# A three-helix minibinder against a DeoR/GlpR regulator

An arginine on a surface loop, two positions from an aspartate, marks the site studied here on the target, a DeoR/GlpR transcriptional regulator from Pseudomonadota. The binder is a 73-residue helical protein. All structures are predicted, and each mutation's effect is judged from the computed interface rather than measured.

Target sequence: MHSLPDQRQQHILERLARDGRVLAIDLARQLGLSEDTIRRDLRELAAAGLCRRVYGGALPCSPATGTLIQREGERPAHKAALGQAAAALIATIMQRGDVLFLDAGSTNMAIARALPPGLGISVVTNAPHVAAILVSTEDIELVMIGGRIDRGNGAALGARALRDLDAIRFDVAILGACAIGAASGLAAFDFEDAEFKRAAASRSASIVVAAVTNEKLDTAAPFRIIPAELVTHLVVEADAPGASVSALASLGMQVHRAGPPDGTSRSKASQ

Starting binder sequence: GESSMSRWERWRLRFEGMSDKEWRAYTLRRLFRQLRKALRRLREAGDSGDKEERERVLRQIIRIILRILRALS

Modelled complex:
């Protein structure tokens, strides 16, 4: 038995990467095949770890489909390393008196935890968990915007949050994302989440940052936040695949690699 | 730091009172700062002979210039 997908299965994977999901009924119609044939293909792809089956179709293999609580428990050392690298970047690119938008998400919570005291910046967030972390951080002025909290995303995403956002302009926006790819851009699995993040990006003067775990690289989700070329700075894990990083860097974003997940010291320059 | 105003109050005065033209000018100043930094990196990559880094920085410069042009339109 071949472990590599055949040509039809490759087509399914390409559609999945492009669209962020597939439905068996749509694929069957488009390919002129039975739904049973497509469902068999999806089972084989899922068994190979190349997609995740859902009712009626499949999603890409991405932990970003979980709730905030589920995601926070996933790979905390890796997110802590990303947080440290992103916080170091913030300290180098922001000046005292500058305004940061810090988005929801478990990686962005790690960024909040890593921000050093004494930066003298203002942080605006729509995420209660981010605000809770930063309320005790010295010399950071914290502003929480919002209204009703979407419990799955851990953020205020409704009309009141959008109205609050319209009154504010940022020097830097750090956006959470479910997926990033060179062709697909930054994307999310929740429509209102994507709309809010797009609005937040439009309120930044010049700098948009994303810090992403490896499983989000070269993936897609149904709702685009912004095109990849509008991300100016990308923070990735120490072992992010070189090909994925190169594809994104070719669009002009600056890429910053985090240290190893176990390391708190500056002991080694590993490549 | 001699002002008694909070950082939030200064922030509000700086941005909420800013017209679209003033915001555009502020955005352009930030983009030109990024461009200067990228030009320094380009010179450093040229001095070191690192052709892959040079190509990467050139792409960054092109994207910054395109963003400047978009802000001017």
């Amino acid at each position: 038995m071949h472990s590599l997908p055949d040509q039809r299965q490759q087509h399914i994977l390409e559609r999945l990467a492009r669209d962020g999901r597939v439905l068996a009924i749509d694929l069957a119609r488009q390919l002129g095949l039975s739904e049973d044939t497509i469902r068999r293909d999806l089972r084989e792809l899922a068994a190979a770890g190349l997609c995740r089956r859902v009712y009626g179709g499949a999603l890409p293999c991405s932990p970003a489909t979980g709730t905030l609580i589920q995601r926070e428990g996933e790979r905390p050392a890796h997110k802590a390393a990303l947080g440290q690298a992103a916080a170091a970047l913030i300290a180098t690119i922001m000046q005292r008196g500058d305004v940061l938008f810090l988005d929801a998400g478990s990686t962005n919570m790690a960024i909040a935890r890593a921000l050093p005291p004494g930066l003298g910046i203002s942080v605006v967030t729509n995420a209660p968990h981010v605000a809770a972390i930063l309320v005790s951080t010295e010399d950071i002025e914290l502003v929480m915007i919002g209204g009703r909290i979407d419990r799955g995303n851990g953020a205020a995403l409704g009309a009141r949050a959008l109205r609050d956002l319209d009154a504010i302009r940022f020097d830097v926006a750090i956006l959470g994302a479910c997926a990033i790819g060179a062709a697909s851009g930054l994307a999310a699995f929740d429509f209102e989440d994507a709309e809010f993040k797009r609005a937040a990006a439009s309120r930044s003067a010049s700098i948009v940052v994303a810090a992403v775990t490896n499983e989000k690289l070269d993936t897609a989700a149904p709702f685009r936040i912004i095109p990849a070329e509008l991300v100016t700075h990308l923070v990735v894990e120490a072992d992010a695949p070189g090909a994925s990083v190169s594809a994104l860097a070719s669009l002009g974003m600056q890429v910053h690699r985090a240290g190893p997940p176990d390391g708190t010291s500056r002991s080694k320059a590993s490549q | 730091g001699e002002s008694s105003m909070s950082r939030w109050e200064r922030w509000r005065l700086r941005f909420e009172g800013m017209s679209d033209k003033e915001w555009r000018a502020y955005t352009l100043r930030r983009l030109f700062r990024q461009l200067r930094k990228a030009l320094r990196r380009l010179r450093e990559a040229g001095d070191s002979g690192d052709k892959e880094e040079r190509e990467r920085v050139l792409r960054q410069i092109i994207r910054i210039i395109l963003r400047i042009l978009r802000a001017l339109s």

In the starting model, binder helix 1 lies against target strand residues V99, E141 and V143. Helix 2 meets the arginine, target R169, along with D171, A205 and S206, while helix 3 reaches E229 and the stretch from A249 to G252. Each candidate is made from the best design so far and compared with it.

## Helix 1 and the target's strands

The first candidate, W11F/R14K, ranks higher than the starting design. Binder W11 packs against target V99 and R169 and hydrogen-bonds to the R169 backbone, whereas the smaller F11 rests on E141 and V143. K14 keeps the arginine's salt bridges to target D98 and D171 and adds contact with V99. Nearby, binder L13 gains target I168, and binder F15 gains F170 and D171. The pair may let helix 1 settle more closely, though neither mutation can be credited alone. Both are carried forward.

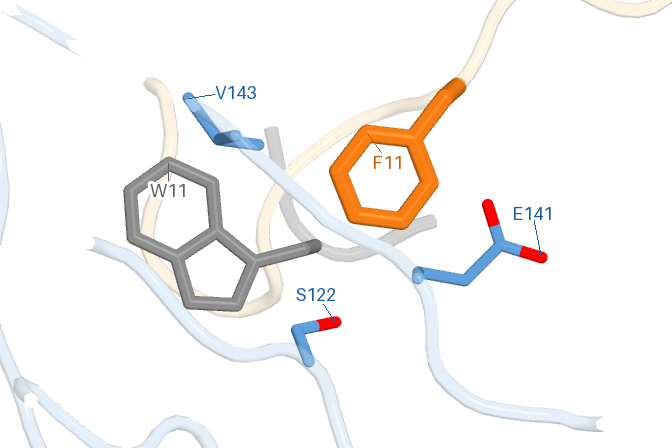
W11F near target S122, E141 and V143, with the old binder laid onto the new pose, the old side chain gray, the new one orange and target residues blue. Throughout, dashed lines are the polar contacts of just the one model drawn; some don't hold up in repeat predictions, and the text doesn't count them.

F15S ranks lower and is not kept. The binder's phenylalanine spans target V99, R169, F170 and D171, but serine reaches only I168. Binder R7 also comes close to target R96, a like charge. In this setting, a small polar side chain probably cannot replace the ring's broad contact.

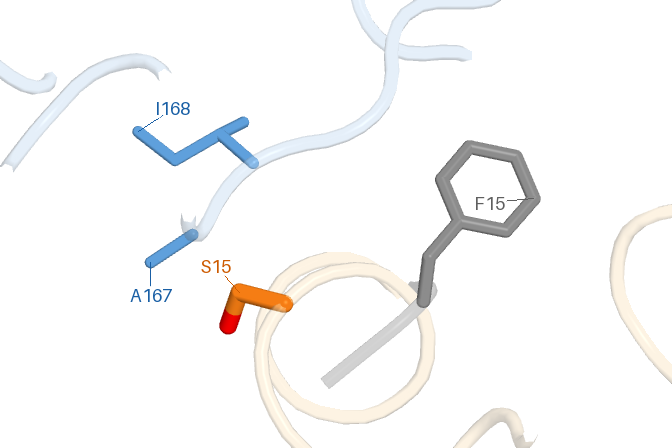
F15S beside target A167 and I168, with the old binder laid onto the new pose.

With F15S/L66K, the design ranks far lower. S15 again trades the ring's contacts for I168, and binder K14 loses its salt bridge to target D98. Binder position 66 has no steady target contact as either residue. The steeper fall than with F15S alone points to an added cost from L66K, perhaps within the binder's own fold, which its contacts do not explain.

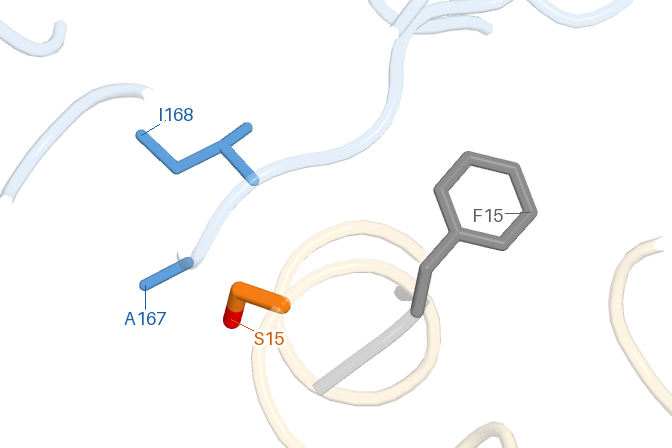
F15S in the F15S/L66K candidate, near target A167 and I168, with the old binder laid onto the new pose.

L13M/K14N also ranks far lower, and the complex can no longer be modelled with confidence. In the best design so far, binder L13 sits on target V143 and I168, and K14 pairs with D98 and D171. Asparagine is shorter than lysine and uncharged, so the loss of those salt bridges is a plausible cause, although the methionine may contribute.

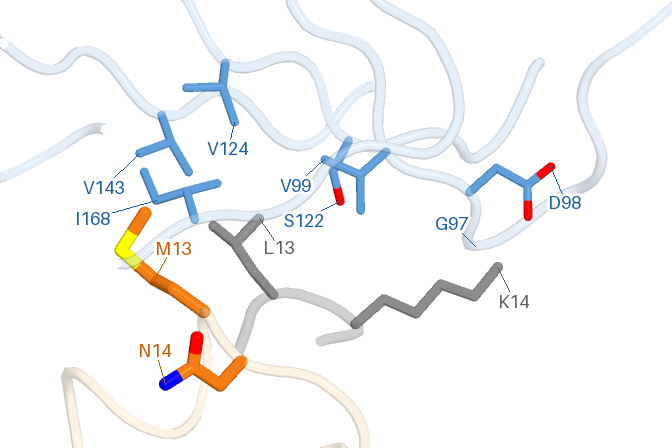
K14N and L13M near target G97, D98, V99, S122, V124, V143 and I168, with the variant laid onto the earlier design's pose.

## Helix 2 and the loops around D171 and S206

The single mutation L31M ranks higher and joins the best design so far. Binder L31 packs against target S206, while methionine only grazes A205 and S206, and binder R63 loses its hydrogen bond to the target L251 backbone. The contacts do not account for the gain. An unbranched, flexible side chain may simply fit more easily beside this loop.

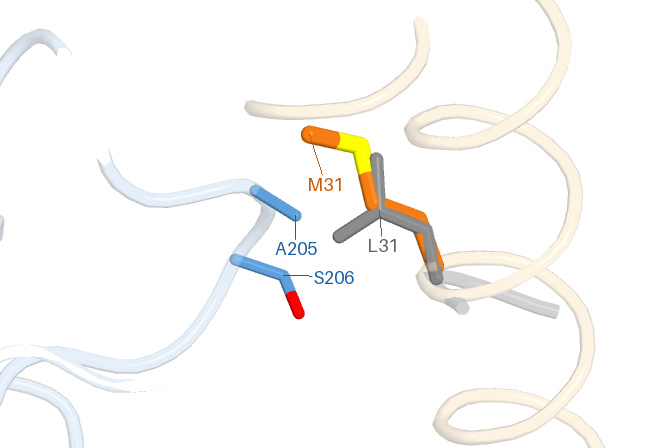
L31M beside target A205 and S206.

L13S/R30G ranks far lower, with no reliable placement of the binder. It removes both the leucine that covers target V143 and I168 and the arginine that pairs with target D171. Glycine also tends to destabilize a helix, so lost packing, lost charge and a weakened helix 2 could all play a part.

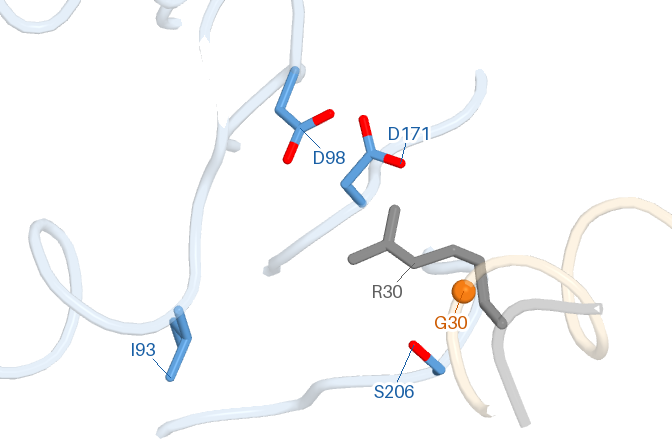
R30G near target I93, D98, D171 and S206.

## Helix 1, the following loop and target R169

Tried again with M31 in place, F15S ranks lower. Serine merely brushes target A167 and I168, leaving the phenylalanine's contacts from V99 to the R169 loop unreplaced. Binder F11 picks up target V99 and V124, but this apparently does not make up the difference.

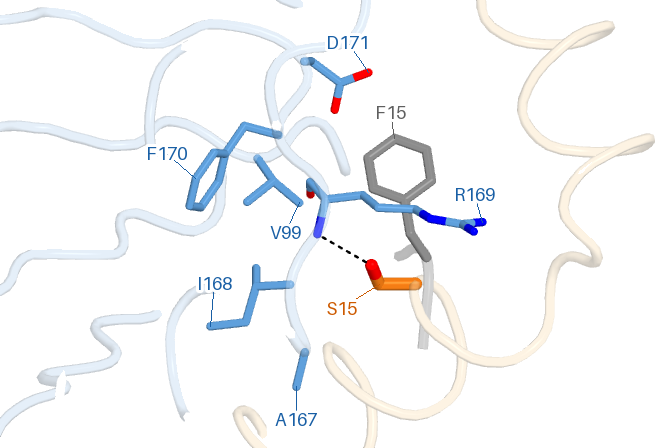
F15S with target V99, A167, I168, R169, F170 and D171.

The K14M/F15W candidate ranks lower too, and the binder shifts on the target. M14 gives up the salt bridges to D98 and D171, instead packing against target V99, R169 and F170 and forming a backbone-to-backbone hydrogen bond with R169. The bulkier W15 is left on I168. Methionine thus occupies much of the phenylalanine's former surface, but probably at the price of useful charge pairing.

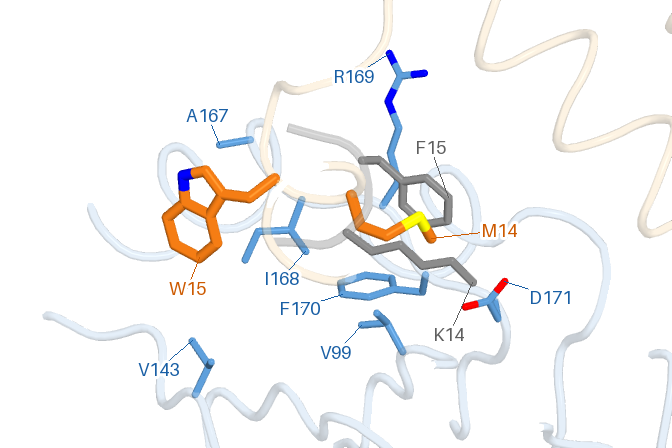
K14M and F15W near target V99, V143, A167, I168, R169, F170 and D171, with the old binder laid onto the new pose.

For M18F/S19A the ranking is far lower, and the predicted pose is uncertain. Both residues lie in the binder loop between helices 1 and 2, where the M18 backbone hydrogen-bonds to target R169 and S19 lightly touches it. A serine just before a helix often caps it, so losing that hydroxyl or adding a rigid ring may distort the turn that meets R169.

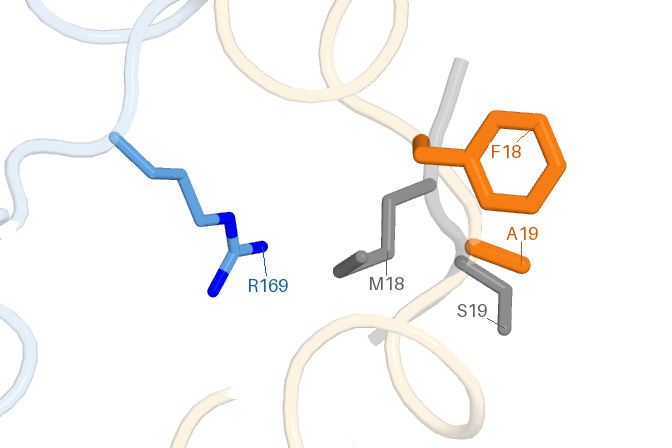
M18F and S19A beside target R169.

## Helices 2 and 3 along the target's A205 to G252 surface

T27V/R67L ranks lower. Valine resembles threonine in shape and keeps binder position 27 against target A205. On helix 3, R67 lies against target S206, whereas the shorter leucine makes only glancing contact with L230. The visible loss is at position 67, although the threonine hydroxyl could matter as well.

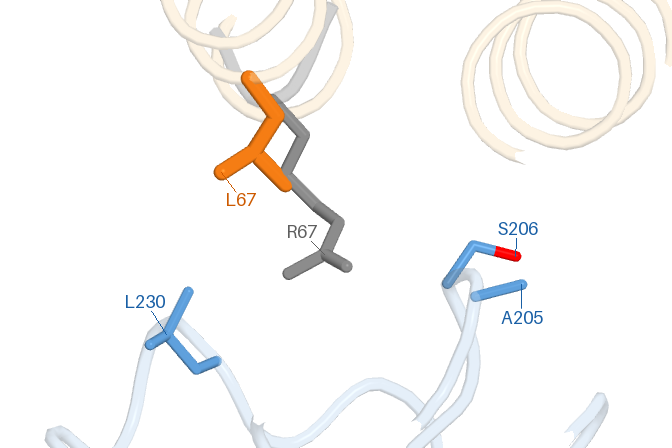
R67L near target A205, S206 and L230.

R10Q/E16Y/R59A ranks higher, and all three mutations are carried forward. Binder positions 10 and 16 have no steady target contact before or after, and A59 touches target S250 as the arginine does. The gains appear elsewhere: binder W8 meets target A167, R56 meets A249, and R63 recovers its hydrogen bond to the L251 backbone. Removing charges from an arginine-rich binder may help its helices settle, but the individual effects are unresolved.

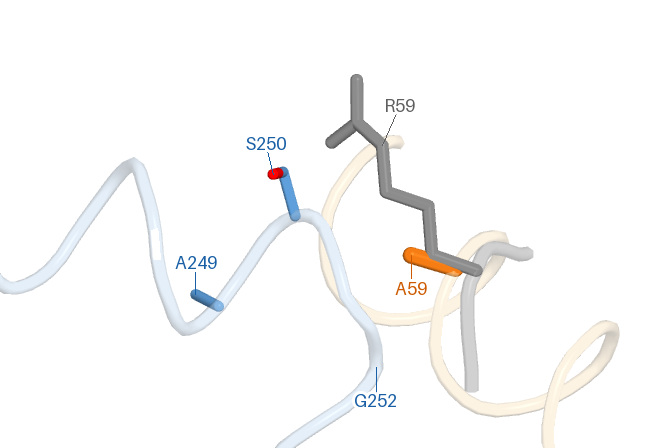
R59A near target A249, S250 and G252.

Next, M31L/L58R/R70K ranks far lower. Binder position 31 stays on target S206, position 58 has no steady target contact, and K70 loses the arginine's faint touch on L230. Farther away, binder F15 loses target F170 and D171. Reversing L31M may cost something, and a charge replacing L58 may disturb the helical bundle, but the local contacts do not explain so large a fall.

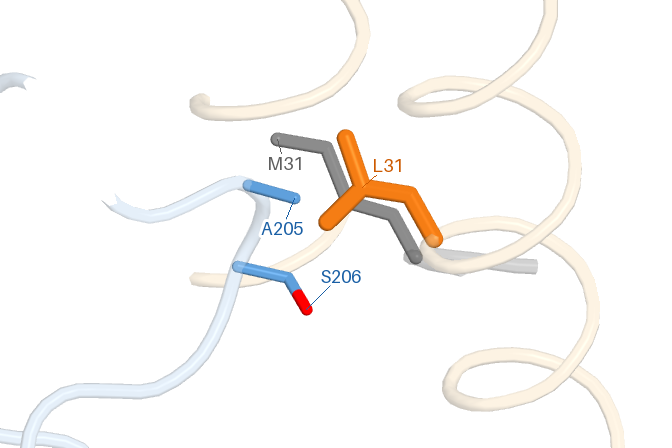
M31L beside target A205 and S206.

Q34E ranks about level with the best design so far and is not adopted. Binder Q34 packs against target I207, while the similarly sized glutamate skims S206 and I207. This position seems to tolerate a negative charge without benefiting from it.

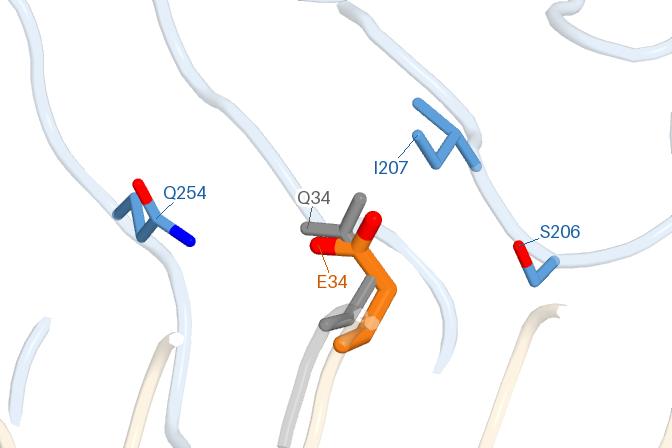
Q34E near target S206, I207 and Q254.

Shortening two side chains with Q34A/R56K ranks lower. Binder A34 no longer reaches target I207, and K56 loses the arginine's contact with A249. Binder R30 also loses its salt bridge to target D98. Reach may matter at either position, a reading consistent with the tolerance of glutamate at 34.

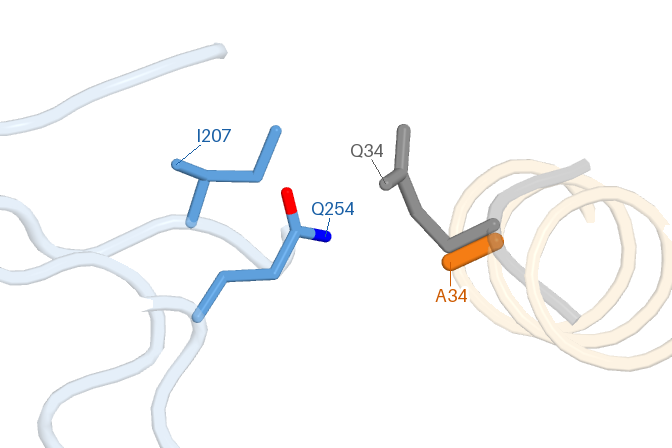
Q34A near target I207 and Q254.

## Helix 1 between G120 and R169

The R7P/F15S candidate ranks higher, and both mutations are kept. Binder R7 has no steady target contact, whereas P7 packs against target G120 and hydrogen-bonds through its backbone to S122. Proline is often well tolerated near the start of a helix, and here it also removes a charge that approaches target R96 in several other models. S15 gives up the ring's packing but now hydrogen-bonds to the target R169 backbone, while binder Q10 gains G97 and F11 gains V99.

Because F15S alone ranks lower in earlier backgrounds, its effect appears to depend on how helix 1 is seated. P7 may provide that seating, but it is not tested alone, and the intervening R10Q/E16Y/R59A mutations could also contribute.

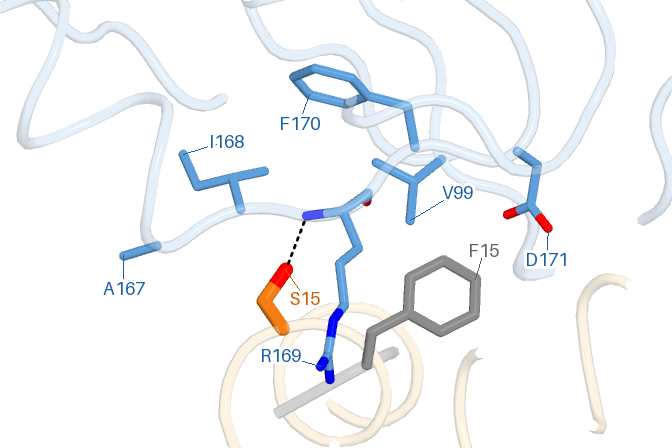
F15S in the R7P/F15S candidate, with target V99, A167, I168, R169, F170 and D171.

## The resulting interface

The best design overall carries R7P/R10Q/W11F/R14K/F15S/E16Y/L31M/R59A. It ranks far higher than the starting design, and its interface is predicted with confidence.

Final binder sequence: GESSMSPWEQFRLKSYGMSDKEWRAYTLRRMFRQLRKALRRLREAGDSGDKEERERVLAQIIRIILRILRALS

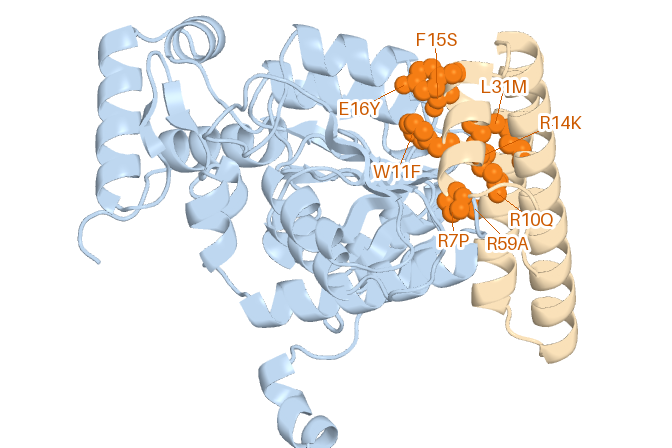
The whole final complex, with the target pale blue, the binder pale orange and side chains that differ from the start shown as orange spheres.

The predictions favor a binder that combines charge pairing with compact hydrophobic packing. Target D98 and D171 call for long, positive side chains, supplied by binder K14 and R30, with Y26 hydrogen-bonding to D171. Target R169 is held by a salt bridge from D20, the W23 ring and hydrogen bonds from K14, S15 and M18. The mostly nonpolar patch of target V99, S122, V124, V143 and I168 takes the phenylalanine at binder position 11.

Around this core, the models prefer methionine to leucine at binder position 31 and accept glutamine or glutamate at 34, with R56 and R63 extending helix 3 contacts to target A249, E229 and L251. At position 15 they favor phenylalanine in the earlier designs, with serine coming out ahead only alongside P7. Candidates that remove the charge at 14 or 30, alter the M18 and S19 loop, or put charges in place of L58 or L66 all rank lower. Each carries other mutations too, so these are changes to avoid on the predicted evidence rather than proven causes.